Researcher: The target is a deazaflavin-dependent oxidoreductase of the nitroreductase family, from the Terrabacteria group. Its sequence is: MDRSVADALHRSQVIDLTTTGRRTGEPRRVEIFLHELDGQLFISGMPSPRKRAWLRNVEADPHVVVHLKGGVQADVAALARAVDDPQERRPLIEAAAARWGRTDVDLMMEQSPLIVLAPAG

The starting binder is a nanobody: QVQLVESGGGMVQPGGSLRLSCAASGFTFSDYDMSWVRRAPGKGPEWVSDIDGEEGNTYYADSVKGRFTISRDNAKNTLYLQMNSLKPEDTALYYCVKELVYPDEETSSWGQGTQVTVSS

Predicted structure:
């Protein structure tokens, strides 16, 4: 992966994420916030009892594309993994809550989506 | 470009009703799940309701179940929220959201919101 793309990828920013539709097999593109914490890329959201479509897609097929659309524009293939283990979830959920000024961390632990991303090249 | 324009807010007394609308453009509306999210004064965004794109299944936060009804008209690219039995706790800025993503200054998946104020 190009160095400028790698540097641009490791920033918290708005991106588009393409997942594979679990029912159709077709690409599904969503605008979403990418978080970065100490080299770890992840995506979360506000708590809701309903699982997001993009999360269900990732659980069915972990191959995603991160579309950088800021100063550096690039499409980066990545592997996504849903994070269900509370010990792994908590530091990432706390970072998302802090970014968003939220205090309902326990509800986010229960009901916020969380995937981690690893560029696959 | 995605555009979402909410309307139908206003001031009502407790027990009153309002119907919110959201006009959508710039994307194939029927392909996407749509949400209502509200932001009360001094609080972060709270999810209110979702509706599926094609299947039309509906989902509600416990705090609004039985009082609010989400609906959509895919032919008119419009999302609705019928709010009955309104309470002071429902006072908030209500947003129409494409695919329930968290707002950021750079995010285009949210409308500007419509204010609902419930007070005597």
């Amino acid at each position: 992966m190009d160095r400028s793309v790698a540097d641009a990828l490791h920033r918290s920013q708005v991106i588009d994420l393409t997942t594979t539709g679990r029912r159709t097999g077709e690409p599904r593109r969503v605008e979403i916030f990418l978080h970065e914490l100490d080299g770890q890329l992840f995506i979360s959201g506000m708590p809701s009892p309903r699982k997001r479509a993009w999360l269900r897609n990732v659980e069915a097929d972990p191959h995603v594309v991160v579309h950088l659309k800021g100063g550096v524009q690039a499409d980066v293939a990545a592997l996504a993994r849903a994070v269900d283990d509370p010990q792994e979830r908590r530091p990432l959920i706390e970072a998302a809550a802090a970014r968003w000024g939220r205090t309902d961390v326990d509800l986010m632990m229960e009901q916020s989506p969380l995937i981690v991303l690893a560029p696959a090249g | 470009q995605v555009q979402l324009v909410e309307s139908g807010g206003g001031m009502v007394q407790p027990g009153g009703s309002l119907r919110l609308s959201c006009a959508a453009s710039g994307f194939t509306f029927s392909d996407y799940d749509m949400s209502w999210v509200r932001r009360a004064p001094g609080k972060g965004p709270e999810w209110v309701s979702d509706i599926d794109g094609e299947e039309g299944n509906t989902y509600y936060a416990d705090s609004v179940k039985g009082r609010f009804t989400i609906s959509r008209d895919n032919a008119k690219n419009t999302l609705y929220l019928q709010m009955n039995s309104l309470k002071p706790e429902d006072t908030a800025l209500y947003y129409c959201v494409k695919e329930l993503v968290y707002p950021d200054e750079e995010t285009s998946s949210w409308g500007q919101g419509t204010q609902v104020t419930v007070s005597s």

Where does it sit?

Modeller: On an arginine-rich surface that includes target Arg28, Arg50 and Arg102, with hydrophobic footholds at Val30, Phe33, Met46 and Trp100. Numbering is sequential along each chain, not an antibody scheme. All structures are computed, and each effect reflects a model's rating of the interface, not a measurement.

Researcher: What happens with Y102F and P103V in CDR3?

Modeller: Binder Tyr102 lies against target Gly45, Met46, Trp100 and Arg102, hydrogen bonding to that arginine, while binder Pro103 grazes Met46. The pair is expected to hurt. Phe102 loses target Arg102, and Val103 meets target Glu31 and Ile32. The missing hydroxyl or a loosened loop could be responsible.

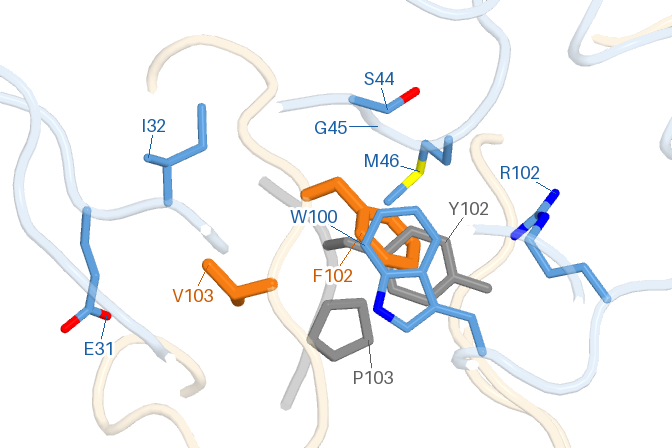
Y102F and P103V, with old side chains gray, new ones orange, and target residues including Ile32, Met46 and Arg102 blue. The close-ups each come from a single predicted structure, whose polar contacts are dashed; a bond that most other predictions lack is treated as absent in the text.

Researcher: And Y59Q with E99W?

Modeller: Binder Tyr59 rests on target Arg50, and binder Glu99 on target Val30. The predicted effect is strongly negative. No reliable pose emerges, so contacts cannot tell us which swap is responsible.

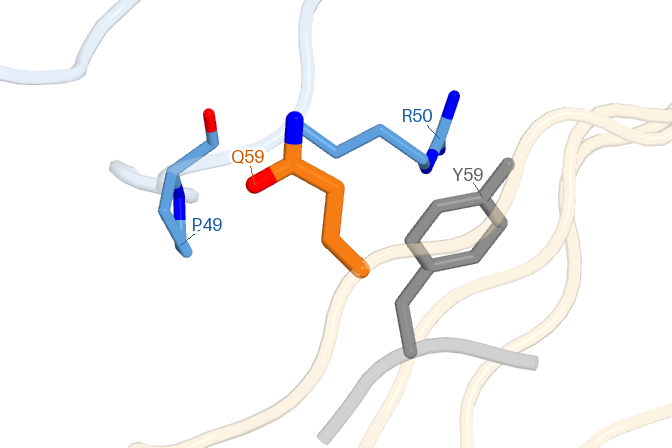
Y59Q beside target Pro49 and Arg50.

Researcher: What about D52S with Y59R?

Modeller: Both original residues engage target Arg50, Asp52 through a salt bridge and Tyr59 through packing. This variant is predicted to bind far more weakly. Its placement is uncertain, but removing an acid and adding a positive charge beside an arginine plausibly creates repulsion.

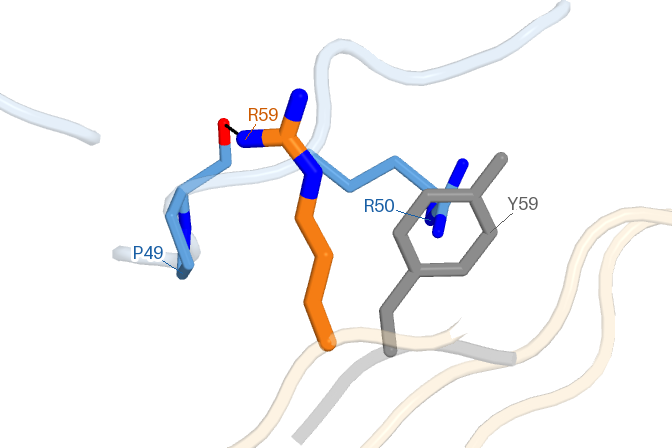
Y59R near target Pro49 and Arg50.

Researcher: How does D52P fare alone?

Modeller: It replaces the same salt-bridging aspartate, and predicted binding is about unchanged, so the starting design remains the baseline. Pro52 only brushes target Arg50, and binder Glu55 loses its bridge to target Arg23. Asp52 seems dispensable, which casts suspicion on Y59R in the previous pair.

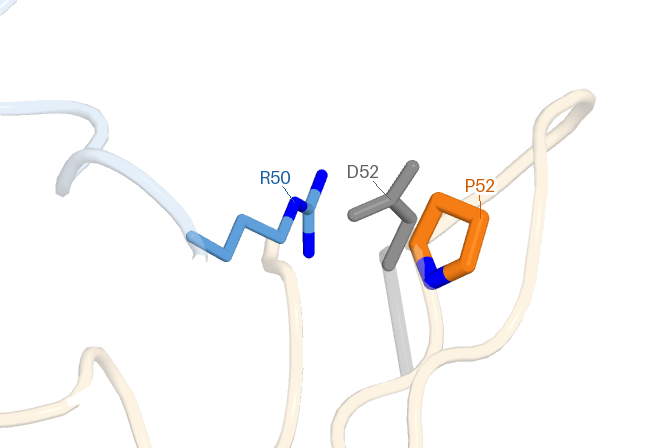
D52P next to target Arg50.

Researcher: And E99W by itself?

Modeller: Binder Glu99 sits against target Val30. Tryptophan there is expected to hurt badly. The nanobody has no dependable placement, perhaps because the large ring cannot fit. This swap could account for the earlier loss with Y59Q, whose own effect remains unknown.

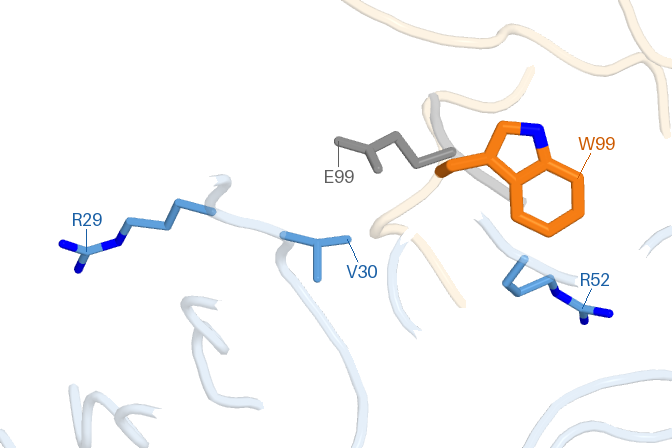
E99W, with the variant laid onto the earlier design's pose, near target Arg29, Val30 and Arg52.

Researcher: What do D31E and G53Y do?

Modeller: Binder Asp31 makes a backbone hydrogen bond with target Arg28, while binder Gly53 has no consistent partner. The predicted effect is positive, and both swaps enter the baseline. Binder Glu31 keeps that bond, and Tyr53 lightly touches the same arginine. Such small contact changes do not explain the gain.

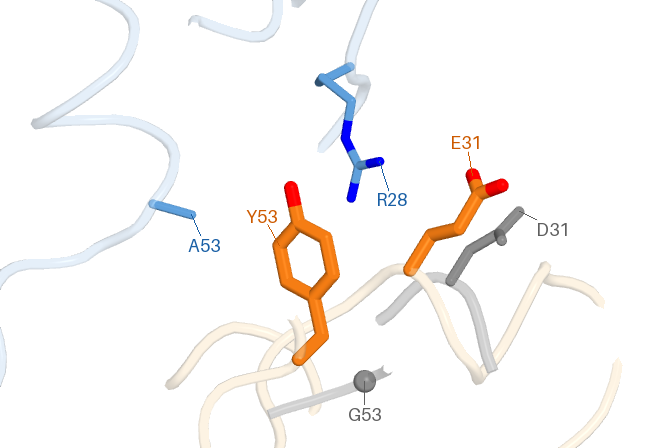
D31E and G53Y with target Arg28 and Ala53.

Researcher: Suppose that baseline takes V101T and Y102F.

Modeller: Binder Val101 contacts target Ile32, and Tyr102 has its packing and its hydrogen bond to target Arg102. The variant is predicted to bind more weakly. Thr101 keeps its neighbour and Phe102 most of its packing, but the hydrogen bond goes, and binder Asp104 loses target Val14, Phe33 and Arg99. Both variants containing Y102F fall behind, suggesting the hydroxyl is useful, though neither isolates it.

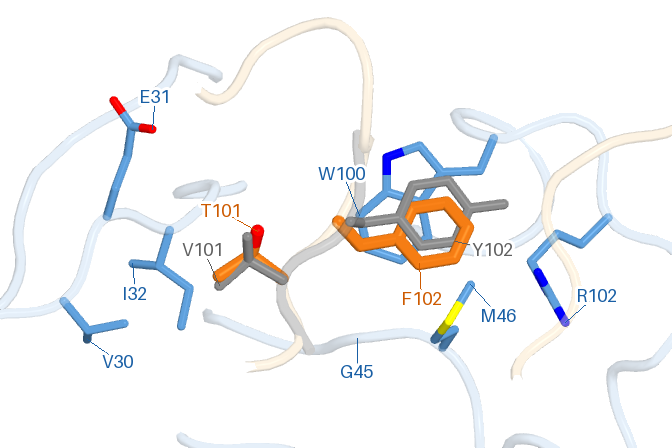
V101T and Y102F among target Ile32, Met46, Trp100 and Arg102.

Researcher: What about L100Y?

Modeller: Binder Leu100 nestles against target Met46 and Arg52, with a backbone hydrogen bond to the latter. Here the predicted effect is strongly negative. Tyr100 instead contacts and hydrogen bonds to target Arg50, while binder Tyr102 loses its packing against target Trp100 and Arg102. The larger ring probably cannot occupy leucine's place and shifts the loop.

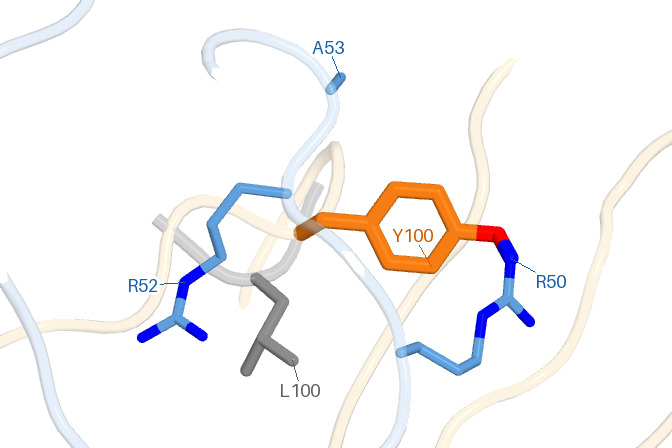
L100Y, with the old binder laid onto the new pose, near target Arg50, Arg52 and Ala53.

Researcher: And shortening two acids, with E55D and E99D?

Modeller: Binder Glu55 just reaches target Arg23, and Glu99 leans on target Val30. Together the swaps are expected to help, and both are carried forward. Asp55 has no stable contact, while Asp99 stays on Val30. A cramped position 99 would fit both this and the tryptophan result, but neither swap can be credited alone.

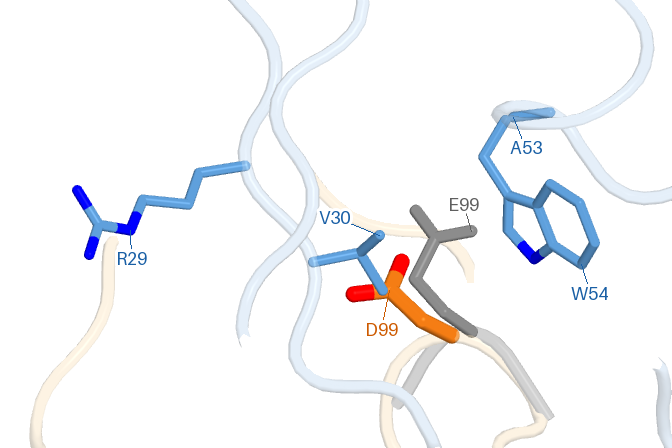
E99D amid target Arg29, Val30, Ala53 and Trp54.

Researcher: How about D52E with Y59W?

Modeller: Binder Asp52 and Tyr59 both still touch target Arg50, the aspartate forming a salt bridge. This variant is predicted to bind more tightly and becomes the baseline. Glu52 stays against Arg50 but bridges to target Arg56, while Trp59 covers target Pro49 as well as Arg50. Binder Asp55 also pairs with target Arg23. Longer reach and a broader ring may both contribute.

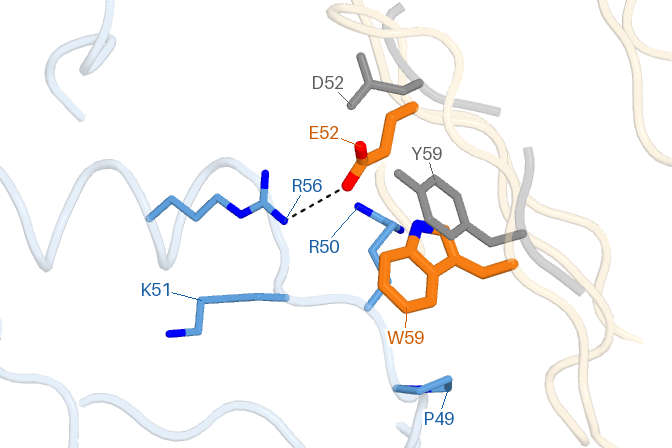
D52E and Y59W with target Pro49, Arg50 and Arg56.

Researcher: What follows from Y102E and D104W?

Modeller: Binder Tyr102 touches target Met46, Trp100 and Arg102; binder Asp104 touches target Val14 and Phe33 and bridges to Arg99. The combination is expected to hurt. Glu102 gains a salt bridge to target Arg102 and a hydrogen bond to the Met46 backbone, but Trp104 finds no lasting partner, and binder Ser109 loses its backbone bond with target Glu31. Losses along the loop may outweigh the new charge pair.

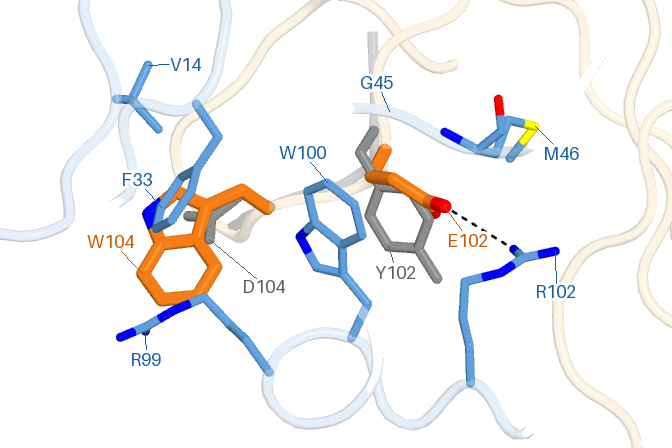
Y102E and D104W with target Val14, Phe33, Met46, Arg99 and Arg102.

Researcher: And Y32D with D50W?

Modeller: Binder Tyr32 lies on target Arg28. Binder Asp50 hydrogen bonds to target Ser48 and forms a salt bridge with target Arg50. The variant is predicted to bind much more weakly. It has no trustworthy pose to inspect, although replacing a well-connected acid with a bulky ring is a plausible cause.

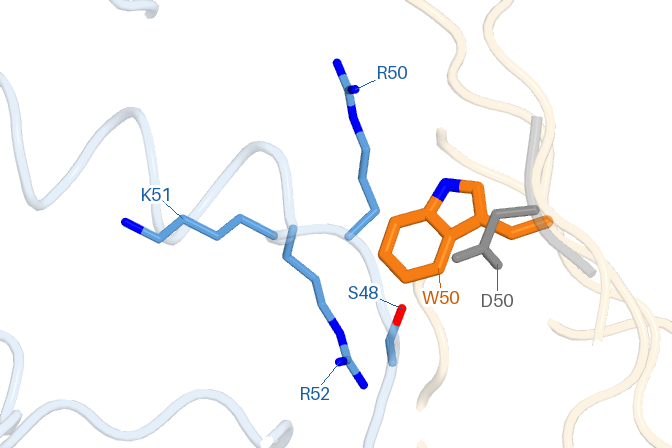
D50W near target Ser48, Arg50 and Arg52.

Researcher: What does D104P do?

Modeller: It removes the aspartate that contacts target Val14, Phe33 and Arg99. The predicted effect is positive, so the swap joins the baseline. Pro104 has no persistent contact itself, but binder Pro103 now settles on target Phe33 and Trp100, and binder Tyr32 bonds to the backbone of target Arg29. Some contacts go, including those of binder Pro45. Proline probably acts by shaping the loop and positioning its neighbour.

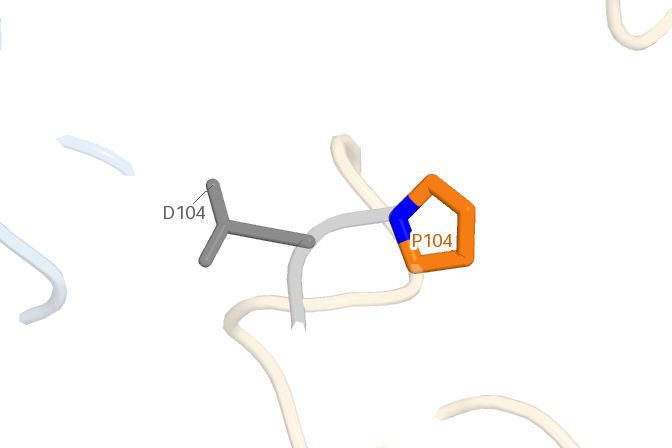
D104P, with the old binder laid onto the new pose and no target residue close enough to draw.

Researcher: How does D33Y compare?

Modeller: Binder Asp33 presses against target Arg50 and forms a salt bridge with it. Tyrosine is expected to hurt. It keeps the packing without the charge pairing, and binder Glu31, Tyr32 and Asp50 each lose a polar contact. The negative charge appears to matter here.

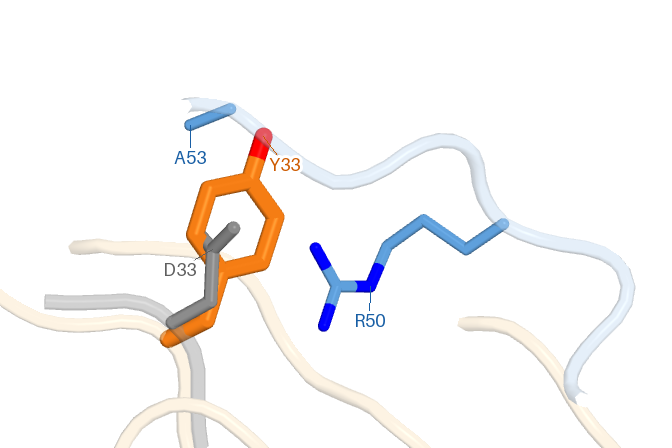
D33Y beside target Arg50 and Ala53.

Researcher: And W59Y with E106P?

Modeller: Binder Trp59 spans target Pro49 and Arg50, while binder Glu106 bridges to target Arg99. The predicted effect is large and negative. Tyr59 reaches only Arg50, Pro106 has no regular partner, and binder Pro103 leaves target Phe33 and Trp100. Another proline may distort the loop, and the smaller ring may add to the loss.

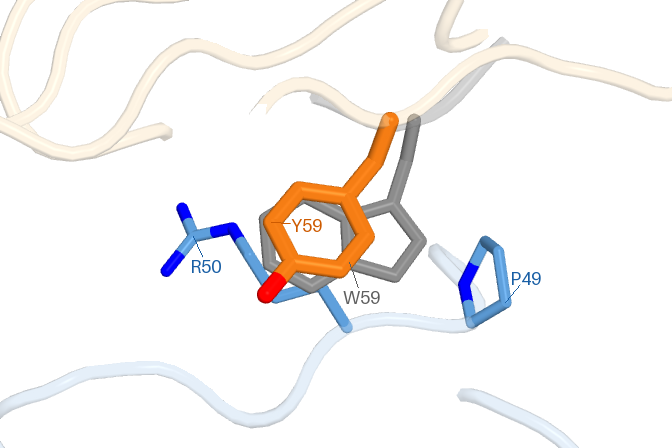
W59Y against target Pro49 and Arg50.

Researcher: Which design comes out best overall?

Modeller: The one carrying D31E, D52E, G53Y, E55D, Y59W, E99D and D104P. It has a confidently modelled interface and is predicted to bind far more tightly than the start: QVQLVESGGGMVQPGGSLRLSCAASGFTFSEYDMSWVRRAPGKGPEWVSDIEYEDGNTWYADSVKGRFTISRDNAKNTLYLQMNSLKPEDTALYYCVKDLVYPPEETSSWGQGTQVTVSS

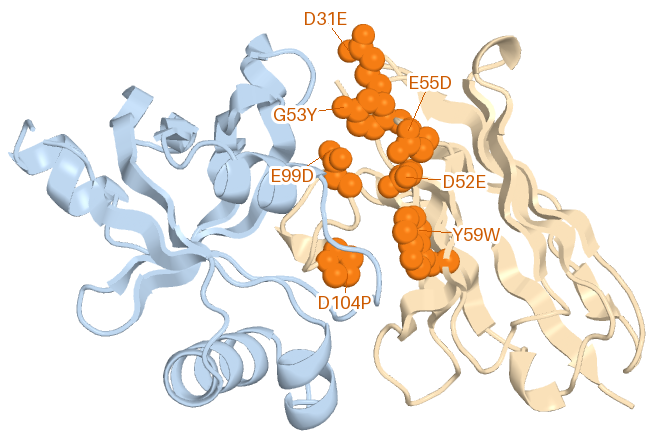
The whole final complex, with the target pale blue, the binder pale orange and side chains that differ from the start as orange spheres.

Researcher: So what does this target want from a binder?

Modeller: The predictions favor acids facing its arginines. Binder Asp33 and Asp50 pair with target Arg50, while binder Glu31, Glu54, Asp55 and Glu106 meet target Arg28, Arg22, Arg23 and Arg99, respectively. They also favor a broad aromatic at binder position 59 over target Pro49 and Arg50, at least alongside binder Glu52.

In CDR3, the preferred pattern is a compact acid at 99, leucine at 100 and tyrosine at 102 around target Met46, and proline at 104, with binder Pro103 against target Phe33 and Trp100.

The clearest things to avoid are large aromatics at binder positions 33, 99 and 100. Paired swaps also argue, less directly, against tryptophan at binder position 50, arginine at 59, proline at 106 and replacing Tyr102.